Client: What is the target, and where does the antibody sit on it?

Consultant: It is a WWE domain-containing protein from Adineta ricciae, possibly just one domain. The site spans a helix, strands and loops, mixing basic and hydrophobic side chains. All structures and outcomes here are computed, not measured.

Client: The target sequence is: MTSCFALYKNTHSLKRKKEERNFFFSKTQWQTKTNAVPDWKPYDSSDNNKIEQAFKAGKNKADLANHAIHLKERMQVHKADFNKQRPVKREVKT

The starting antibody Fv is: VH: EVQLQESGTELVKPGASVKISCKASGYTFTNHDMHWVKQRPEQGLEWIGYIYPGNGETKYNEKFKVKATLTADQSSSTAYMQLNSLTSEDSAVYFCKRTPDLFTGIEYWGQGTTLTVSS VL: DIELTQSPSSLSASLGGKVTITCKASQDIENELGWYQHKPGKGPRLLIHYASTLVPGIPSRFRGSGSGRDYSFSISNLEGGDIATYYCLQYYSLDTFGGGTKLEIK

Structure prediction before any mutation:
């Protein structure tokens, strides 16, 4: 009983630390430019996390399902048609 | 035409600081990373870091994180590198470089700034 | 940090000959590797990017190959203008130059 109770509390503390770390990272939103002027469309949370993780690691690109994000050029490129390019931007909200 | 013009040759004393400039023209300054590279005859080329002038974000080679500070002034389209606490090991040619065009690989380099640190 | 081991550190070859330089990465870099030519008094010049793609305007006697961790660069039909130091660069995660190869032509 004491061993199980201690494991439960320890697991709960680790989950809280992870959630707090994720909260600080969630203040960054990547967006891509649309055809509508001057619209920028935010990436969904899954793609946003992939892009931000690659950016923080200093990667040259982030791979999404149908697009590559060229982080040094700040450009989304469609994997099936390299002429389909859209600017991206990184916004930090405080 | 894309051009990068660096500041001129610098002769400085140990312990001083220096600020090297790189003035860009012929493209949208805020849309491309600006990189800095150190060149010494015996040690070859070393990447220092980059700045994205659009928002001031930087990344550094860990070796240079304390030595170098990268900044940019959007109004003058000029990137800067400050080098602190100079020693003879900082005597080198320093290049600014704009990221290549996507897929073509065409790059643009400054002419280099020769820094000599001597007593 | 990704390391690049470039070999050899120096080469001597004849006009019209061929040389090969290798670059080994400490991890898979997914062909995100470039080859530079550097001559004294000039800025470095990118010859090849994505391991094997020739930059526009570079002669086809310059060639790159490889994948994963292992990359090669060759110059055929050597000319006097090829006297330079050559570097690989990885740009997969941050940037790292190889140690360089000084090319002399006799």
């Amino acid at each position: 009983m004491t061993s199980c109770f201690a494991l439960y509390k320890n697991t709960h503390s680790l989950k809280r630390k992870k959630e707090e770390r994720n909260f600080f990272f969630s203040k960054t939103q990547w967006q891509t430019k649309t055809n509508a002027v001057p619209d920028w469309k935010p990436y969904d949370s899954s793609d946003n996390n992939k892009i931000e993780q690659a950016f923080k690691a200093g990667k040259n690109k982030a791979d999404l399902a149908n697009h590559a994000i060229h982080l040094k050029e700040r450009m989304q490129v469609h994997k099936a048609d390299f002429n389909k390019q859209r600017p991206v931007k990184r916004e930090v909200k405080t | 035409e894309v051009q990068l013009q660096e500041s001129g040759t610098e002769l400085v004393k140990p312990g001083a600081s220096v600020k090297i400039s790189c003035k860009a023209s012929g493209y949208t300054f805020t849309n491309h990373d600006m990189h800095w590279v150190k060149q010494r005859p015996e040690q070859g080329l070393e990447w220092i870091g980059y700045i994205y002038p659009g928002n001031g974000e930087t990344k550094y080679n860990e070796k240079f994180k304390v030595k170098a500070t990268l900044t940019a002034d959007q109004s003058s389209s000029t990137a800067y590198m400050q080098l602190n606490s100079l020693t003879s090991e900082d005597s080198a040619v320093y290049f600014c470089k704009r990221t290549p065009d996507l897929f073509t690989g065409i790059e643009y380099w400054g002419q280099g700034t020769t820094l000599t640190v001597s007593s | 940090d990704i390391e690049l081991t470039q070999s050899p550190s120096s080469l001597s070859a004849s006009l019209g000959g061929k040389v090969t330089i290798t670059c080994k990465a400490s991890q898979d870099i997914e062909n995100e590797l470039g080859w530079y030519q550097h001559k004294p008094g000039k800025g470095p010049r990118l010859l090849i990017h994505y391991a094997s793609t020739l930059v526009p305007g570079i002669p086809s006697r310059f060639r790159g190959s490889g994948s994963g961790r292992d990359y090669s660069f060759s110059i055929s039909n050597l000319e006097g203008g090829d006297i330079a130091t050559y570097y690989c660069l990885q740009y997969y995660s941050l940037d790292t130059f190889g140690g360089g190869t000084k090319l002399e032509i006799k």

Numbering is sequential along each chain. H: and L: mark heavy and light chain residues, target residues have no prefix, and the parent is the best design so far.

Take lysine in place of H:Asp33, which grazes Lys72 and Arg74 from CDR-H1. True or false: predicted binding changes very little.

Consultant: False; it deteriorates sharply, with no reliable pose. The lysine probably repels those basic neighbours.

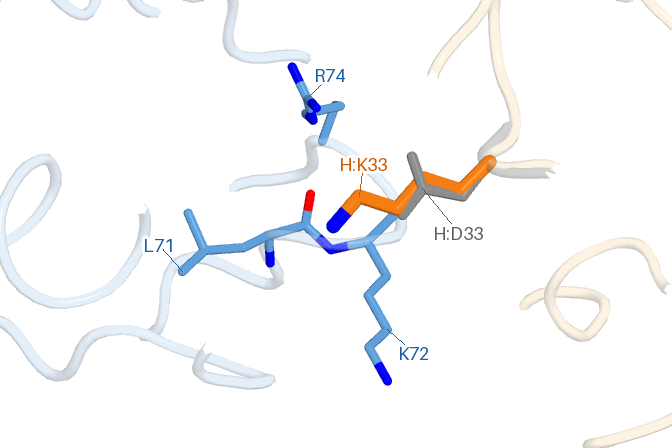
Lysine in place of H:Asp33, overlaid on the parent's pose near Leu71, Lys72 and Arg74, with the old side chain gray, the new orange and the target blue. Only one of the repeated predictions is pictured each time, with dashes for its possible hydrogen bonds; the text counts only contacts that most of the models share.

Client: Next come tyrosine in place of H:Asn55, which brushes Arg90; histidine in place of L:Glu32, which rests against Asn60; and glutamate in place of L:Asp95, salt-bridged to Lys72. Is predicted binding unchanged?

Consultant: No, it goes far down, and the model cannot place the antibody confidently. No single change can be blamed.

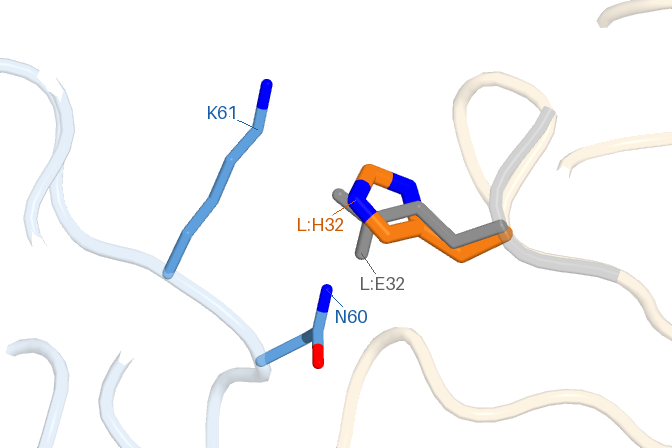
Histidine in place of L:Glu32, overlaid on the parent's pose near Asn60 and Lys61.

Client: In CDR-H2, H:Glu57 lies against Phe55 and Arg90 and forms salt bridges with Arg74 and Arg90. Does aspartate in its place make a weaker predicted binder?

Consultant: Not weaker; stronger, in fact, and this becomes the parent. Aspartate keeps those contacts, while H:Lys59 gains packing with Lys56, and L:Leu94 with Gly58. The shorter acid may let the antibody settle closer.

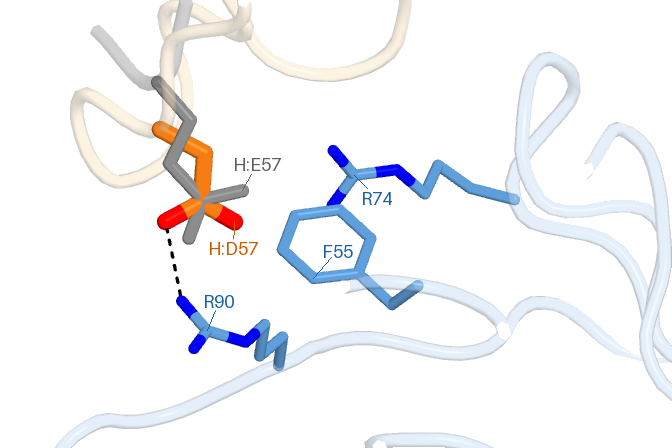
Aspartate in place of H:Glu57, with Phe55, Arg74 and Arg90.

Client: Consider aspartate in place of H:Tyr52, which leans on Arg74; proline in place of H:Leu102, which contacts His70, Glu73 and Met75; and aspartate in place of L:Glu32, hydrogen-bonded to Asn60. True or false: modelled binding barely moves.

Consultant: False; it deteriorates greatly, leaving no dependable pose. Lost packing or a proline-distorted CDR-H3 could be responsible, but the effects cannot be separated.

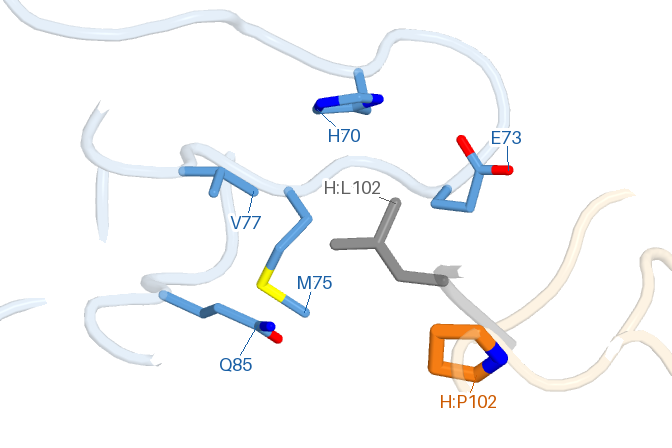
Proline in place of H:Leu102, overlaid on the parent's pose near His70, Glu73, Met75, Val77 and Gln85.

Client: Does isoleucine in place of H:Tyr52 alone, opposite Arg74, leave predicted binding unchanged?

Consultant: No, it falls steeply, and no convincing pose emerges. A branched aliphatic side chain probably cannot replace a flat ring against arginine.

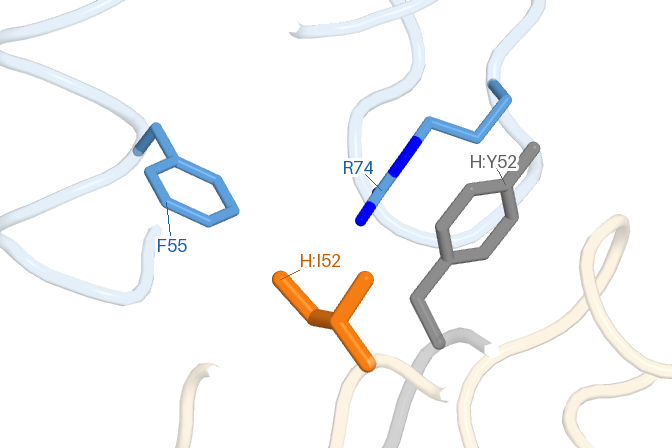
Isoleucine in place of H:Tyr52, with Phe55 and Arg74.

Client: Would phenylalanine in place of H:Tyr52, at that same Arg74 contact, weaken predicted binding?

Consultant: Not weaker, just about equivalent, so the parent stays. Phenylalanine still lies against Arg74, suggesting that the ring matters and the hydroxyl adds little.

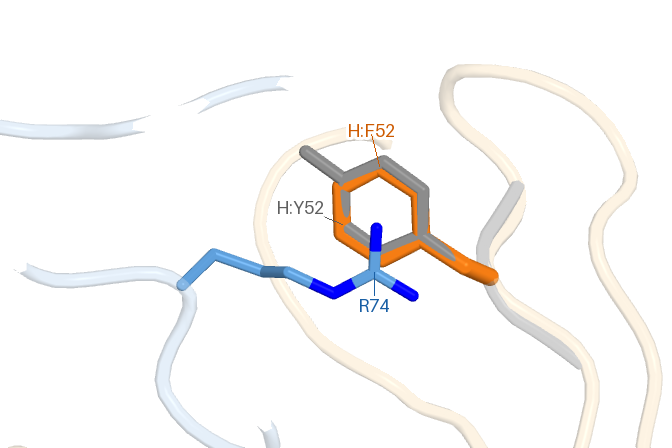
Phenylalanine in place of H:Tyr52, with Arg74.

Client: True or false: arginine in place of H:Leu102, the CDR-H3 residue against His70, Glu73 and Met75, has little effect on computed binding.

Consultant: False; binding deteriorates. Arginine only skims Glu73, Met75 and Gln85. Some packing appears elsewhere, but the salt bridge from H:Asp57 to Arg74 and the hydrogen bond from L:Ser93 to Ala57 disappear. Its broad head seems to fit this patch poorly.

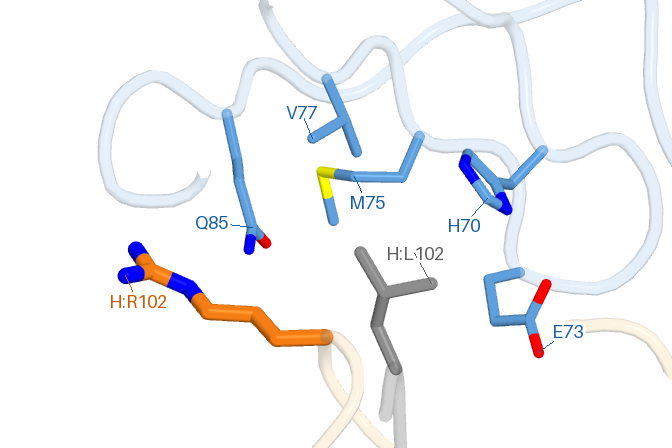
Arginine in place of H:Leu102, with His70, Glu73, Met75, Val77 and Gln85.

Client: Now take glutamine in place of H:Thr99, glycine in place of H:Pro100 and asparagine in place of L:Tyr92. The threonine grazes Lys72 and the proline Glu73; the tyrosine rests on Lys59 and bonds backbone to backbone with Asn60. Is predicted binding unchanged?

Consultant: No, it goes up, and the whole set enters the parent. H:Gln99 reaches Lys72 and Glu73, hydrogen-bonding to the latter, while H:Gly100 still only grazes Glu73. L:Asn92 keeps the backbone bond and hydrogen-bonds to Lys59. Amides plausibly suit this charged surface, though no change earns individual credit.

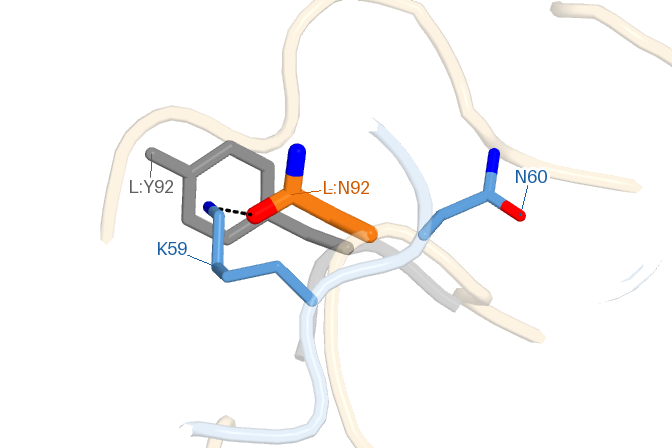
Asparagine in place of L:Tyr92, with Lys59 and Asn60.

Client: Does serine in place of H:Tyr52, the ring against Arg74, make a weaker predicted binder?

Consultant: Yes, a weaker one. Serine hydrogen-bonds to Arg74, but that apparently cannot repay the lost ring packing.

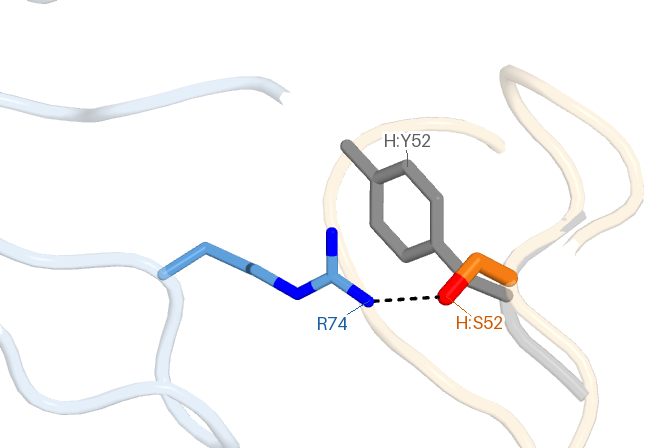
Serine in place of H:Tyr52, with Arg74.

Client: In this parent, H:Asp33 forms a salt bridge with Arg74. True or false: glutamate in its place scarcely alters predicted binding.

Consultant: False; binding improves, and glutamate is carried forward. It keeps the bridge and adds packing against Lys72 and Arg74, although H:Asp57 loses its own bridge to Arg74. The extra length probably fills the space better while retaining the charge.

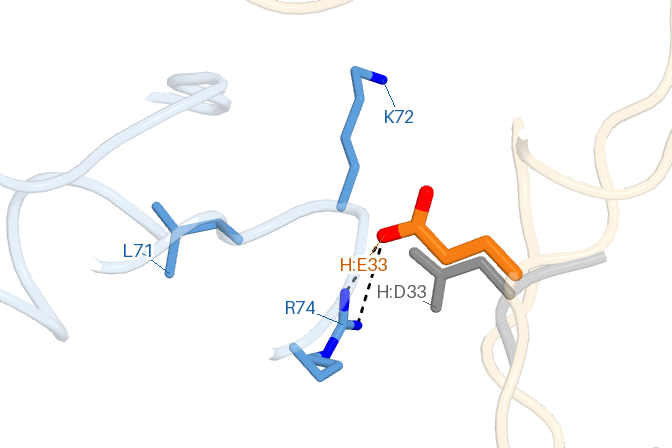
Glutamate in place of H:Asp33, with Leu71, Lys72 and Arg74.

Client: Suppose we have arginine in place of H:Tyr52, beside Arg74; isoleucine in place of H:Leu102, against His70, Glu73 and Met75; and tyrosine in place of H:Phe103, against Val77 and Phe82. Does modelled binding hold steady?

Consultant: No, it drops heavily, without a trustworthy pose. Arginine facing Arg74 is a plausible cause, but the CDR-H3 changes may contribute.

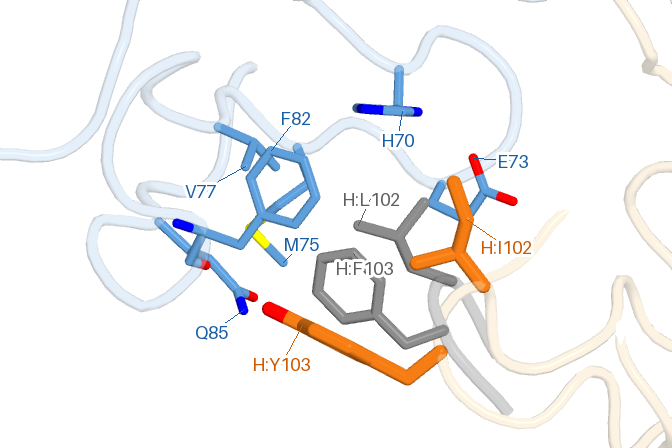
Isoleucine in place of H:Leu102 and tyrosine in place of H:Phe103, overlaid on the parent's pose near His70, Glu73, Met75, Val77, Phe82 and Gln85.

Client: What about valine in place of H:Asp57, which touches Phe55 and bridges to Arg90; histidine in place of H:Gly100, which skims Glu73; and arginine in place of H:Leu102, on the Met75 patch? Is predicted binding weaker?

Consultant: Yes, far weaker, with no settled pose. Valine cannot form the salt bridge, and that arginine was already unfavorable alone, but each change's share is unknown.

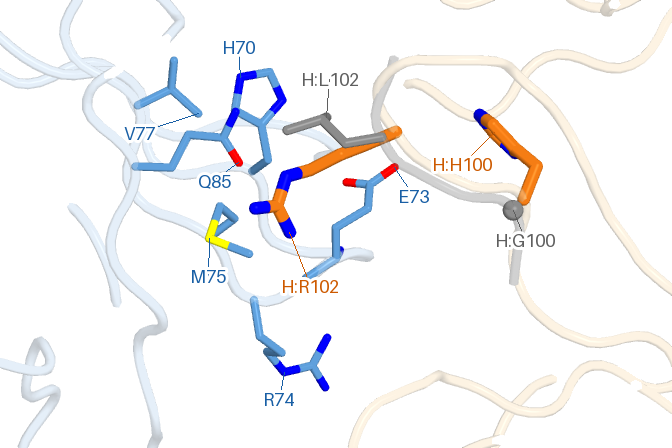
Arginine in place of H:Leu102 and histidine in place of H:Gly100, overlaid on the parent's pose near His70, Glu73, Arg74, Met75, Val77 and Gln85.

Client: Take aspartate in place of H:Tyr50, which brushes Phe55 and Arg74; lysine in place of H:Leu102, against His70, Glu73 and Met75; and leucine in place of L:Ser93, hydrogen-bonded to the Ala57 backbone. True or false: predicted binding changes very little.

Consultant: True, and the parent stays. H:Asp50 finds no lasting partner, H:Lys102 packs against His70 and Glu73 but not Met75, and L:Leu93 lies against Gly58 and Lys59. H:Lys59 loses its backbone bond to Phe55 and nears the like-charged Arg74, while H:Gln99 gains a hydrogen bond to Glu73. Gains and losses may cancel.

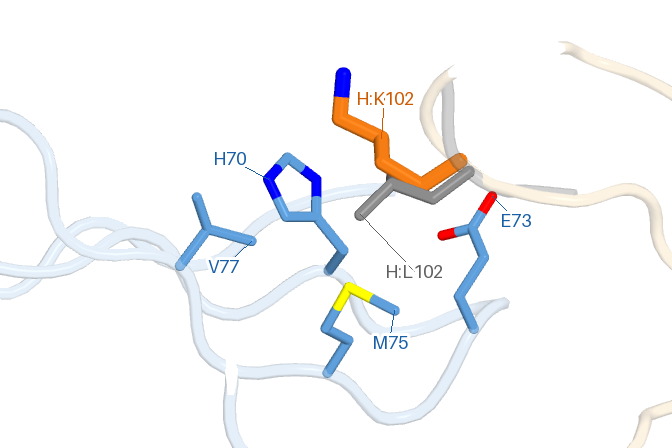
Lysine in place of H:Leu102, with His70, Glu73, Met75 and Val77.

Client: H:Glu33 nestles against Lys72 and Arg74 and bridges to the latter. Does arginine in its place leave predicted binding unchanged?

Consultant: No, it goes far down, and the pose becomes uncertain. As with lysine here, charge repulsion is the likely reason.

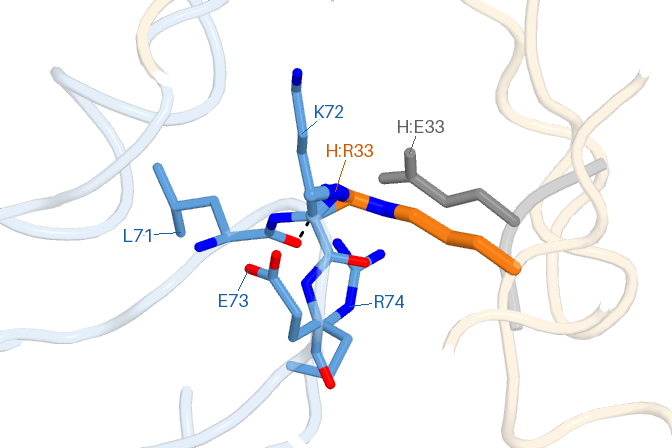
Arginine in place of H:Glu33, with Leu71, Lys72, Glu73 and Arg74.

Client: In CDR-L1, L:Glu32 touches and hydrogen-bonds to Asn60. Does asparagine in its place make a weaker predicted binder?

Consultant: Not weaker, just about equivalent, so glutamate stays. Asparagine keeps the hydrogen bond, suggesting the charge is dispensable. L:Tyr91 trades packing for a hydrogen bond with Asn60, and L:Asn92 loses its bond to Lys59.

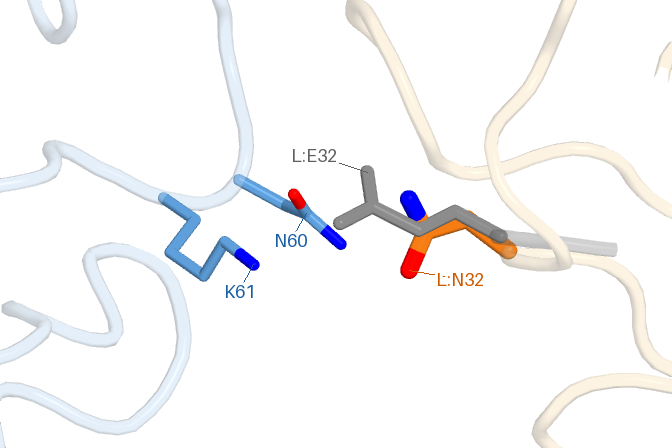
Asparagine in place of L:Glu32, with Asn60 and Lys61.

Client: Which design is best overall?

Consultant: The one carrying H:Glu33, H:Asp57, H:Gln99, H:Gly100 and L:Asn92. It is predicted to bind far better than the start, with a confidently modelled interface.

Its sequence is: VH: EVQLQESGTELVKPGASVKISCKASGYTFTNHEMHWVKQRPEQGLEWIGYIYPGNGDTKYNEKFKVKATLTADQSSSTAYMQLNSLTSEDSAVYFCKRQGDLFTGIEYWGQGTTLTVSS VL: DIELTQSPSSLSASLGGKVTITCKASQDIENELGWYQHKPGKGPRLLIHYASTLVPGIPSRFRGSGSGRDYSFSISNLEGGDIATYYCLQYNSLDTFGGGTKLEIK

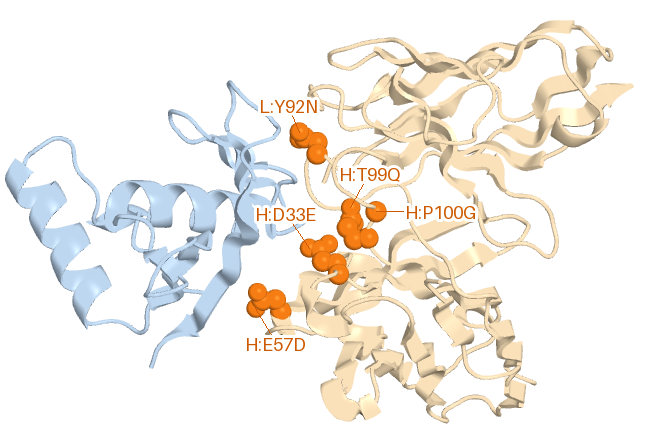
The final complex, with the target pale blue, the binder pale orange and side chains that differ from the start as orange spheres.

Client: What does this target want from a binder?

Consultant: The predictions favor acids of the right length facing its basic residues: H:Glu33 at Arg74 and the shorter H:Asp57 at Arg90. L:Asp95 pairs with Lys72, though it is never varied alone. They also favor an aromatic ring, tyrosine or phenylalanine, at H:52 against Arg74.

In CDR-H3, the best model has H:Gln99 against Lys72, H:Leu102 on His70, Glu73 and Met75, and H:Phe103 on Val77 and Phe82. H:Lys59 and CDR-L3 hydrogen-bond to the backbone between Phe55 and Asn60, while L:32 offers Asn60 a polar partner, either glutamate or asparagine.

The predictions argue against positive charge at H:33, losing the ring at H:52, and arginine at H:102, although lysine there is tolerated alongside other changes.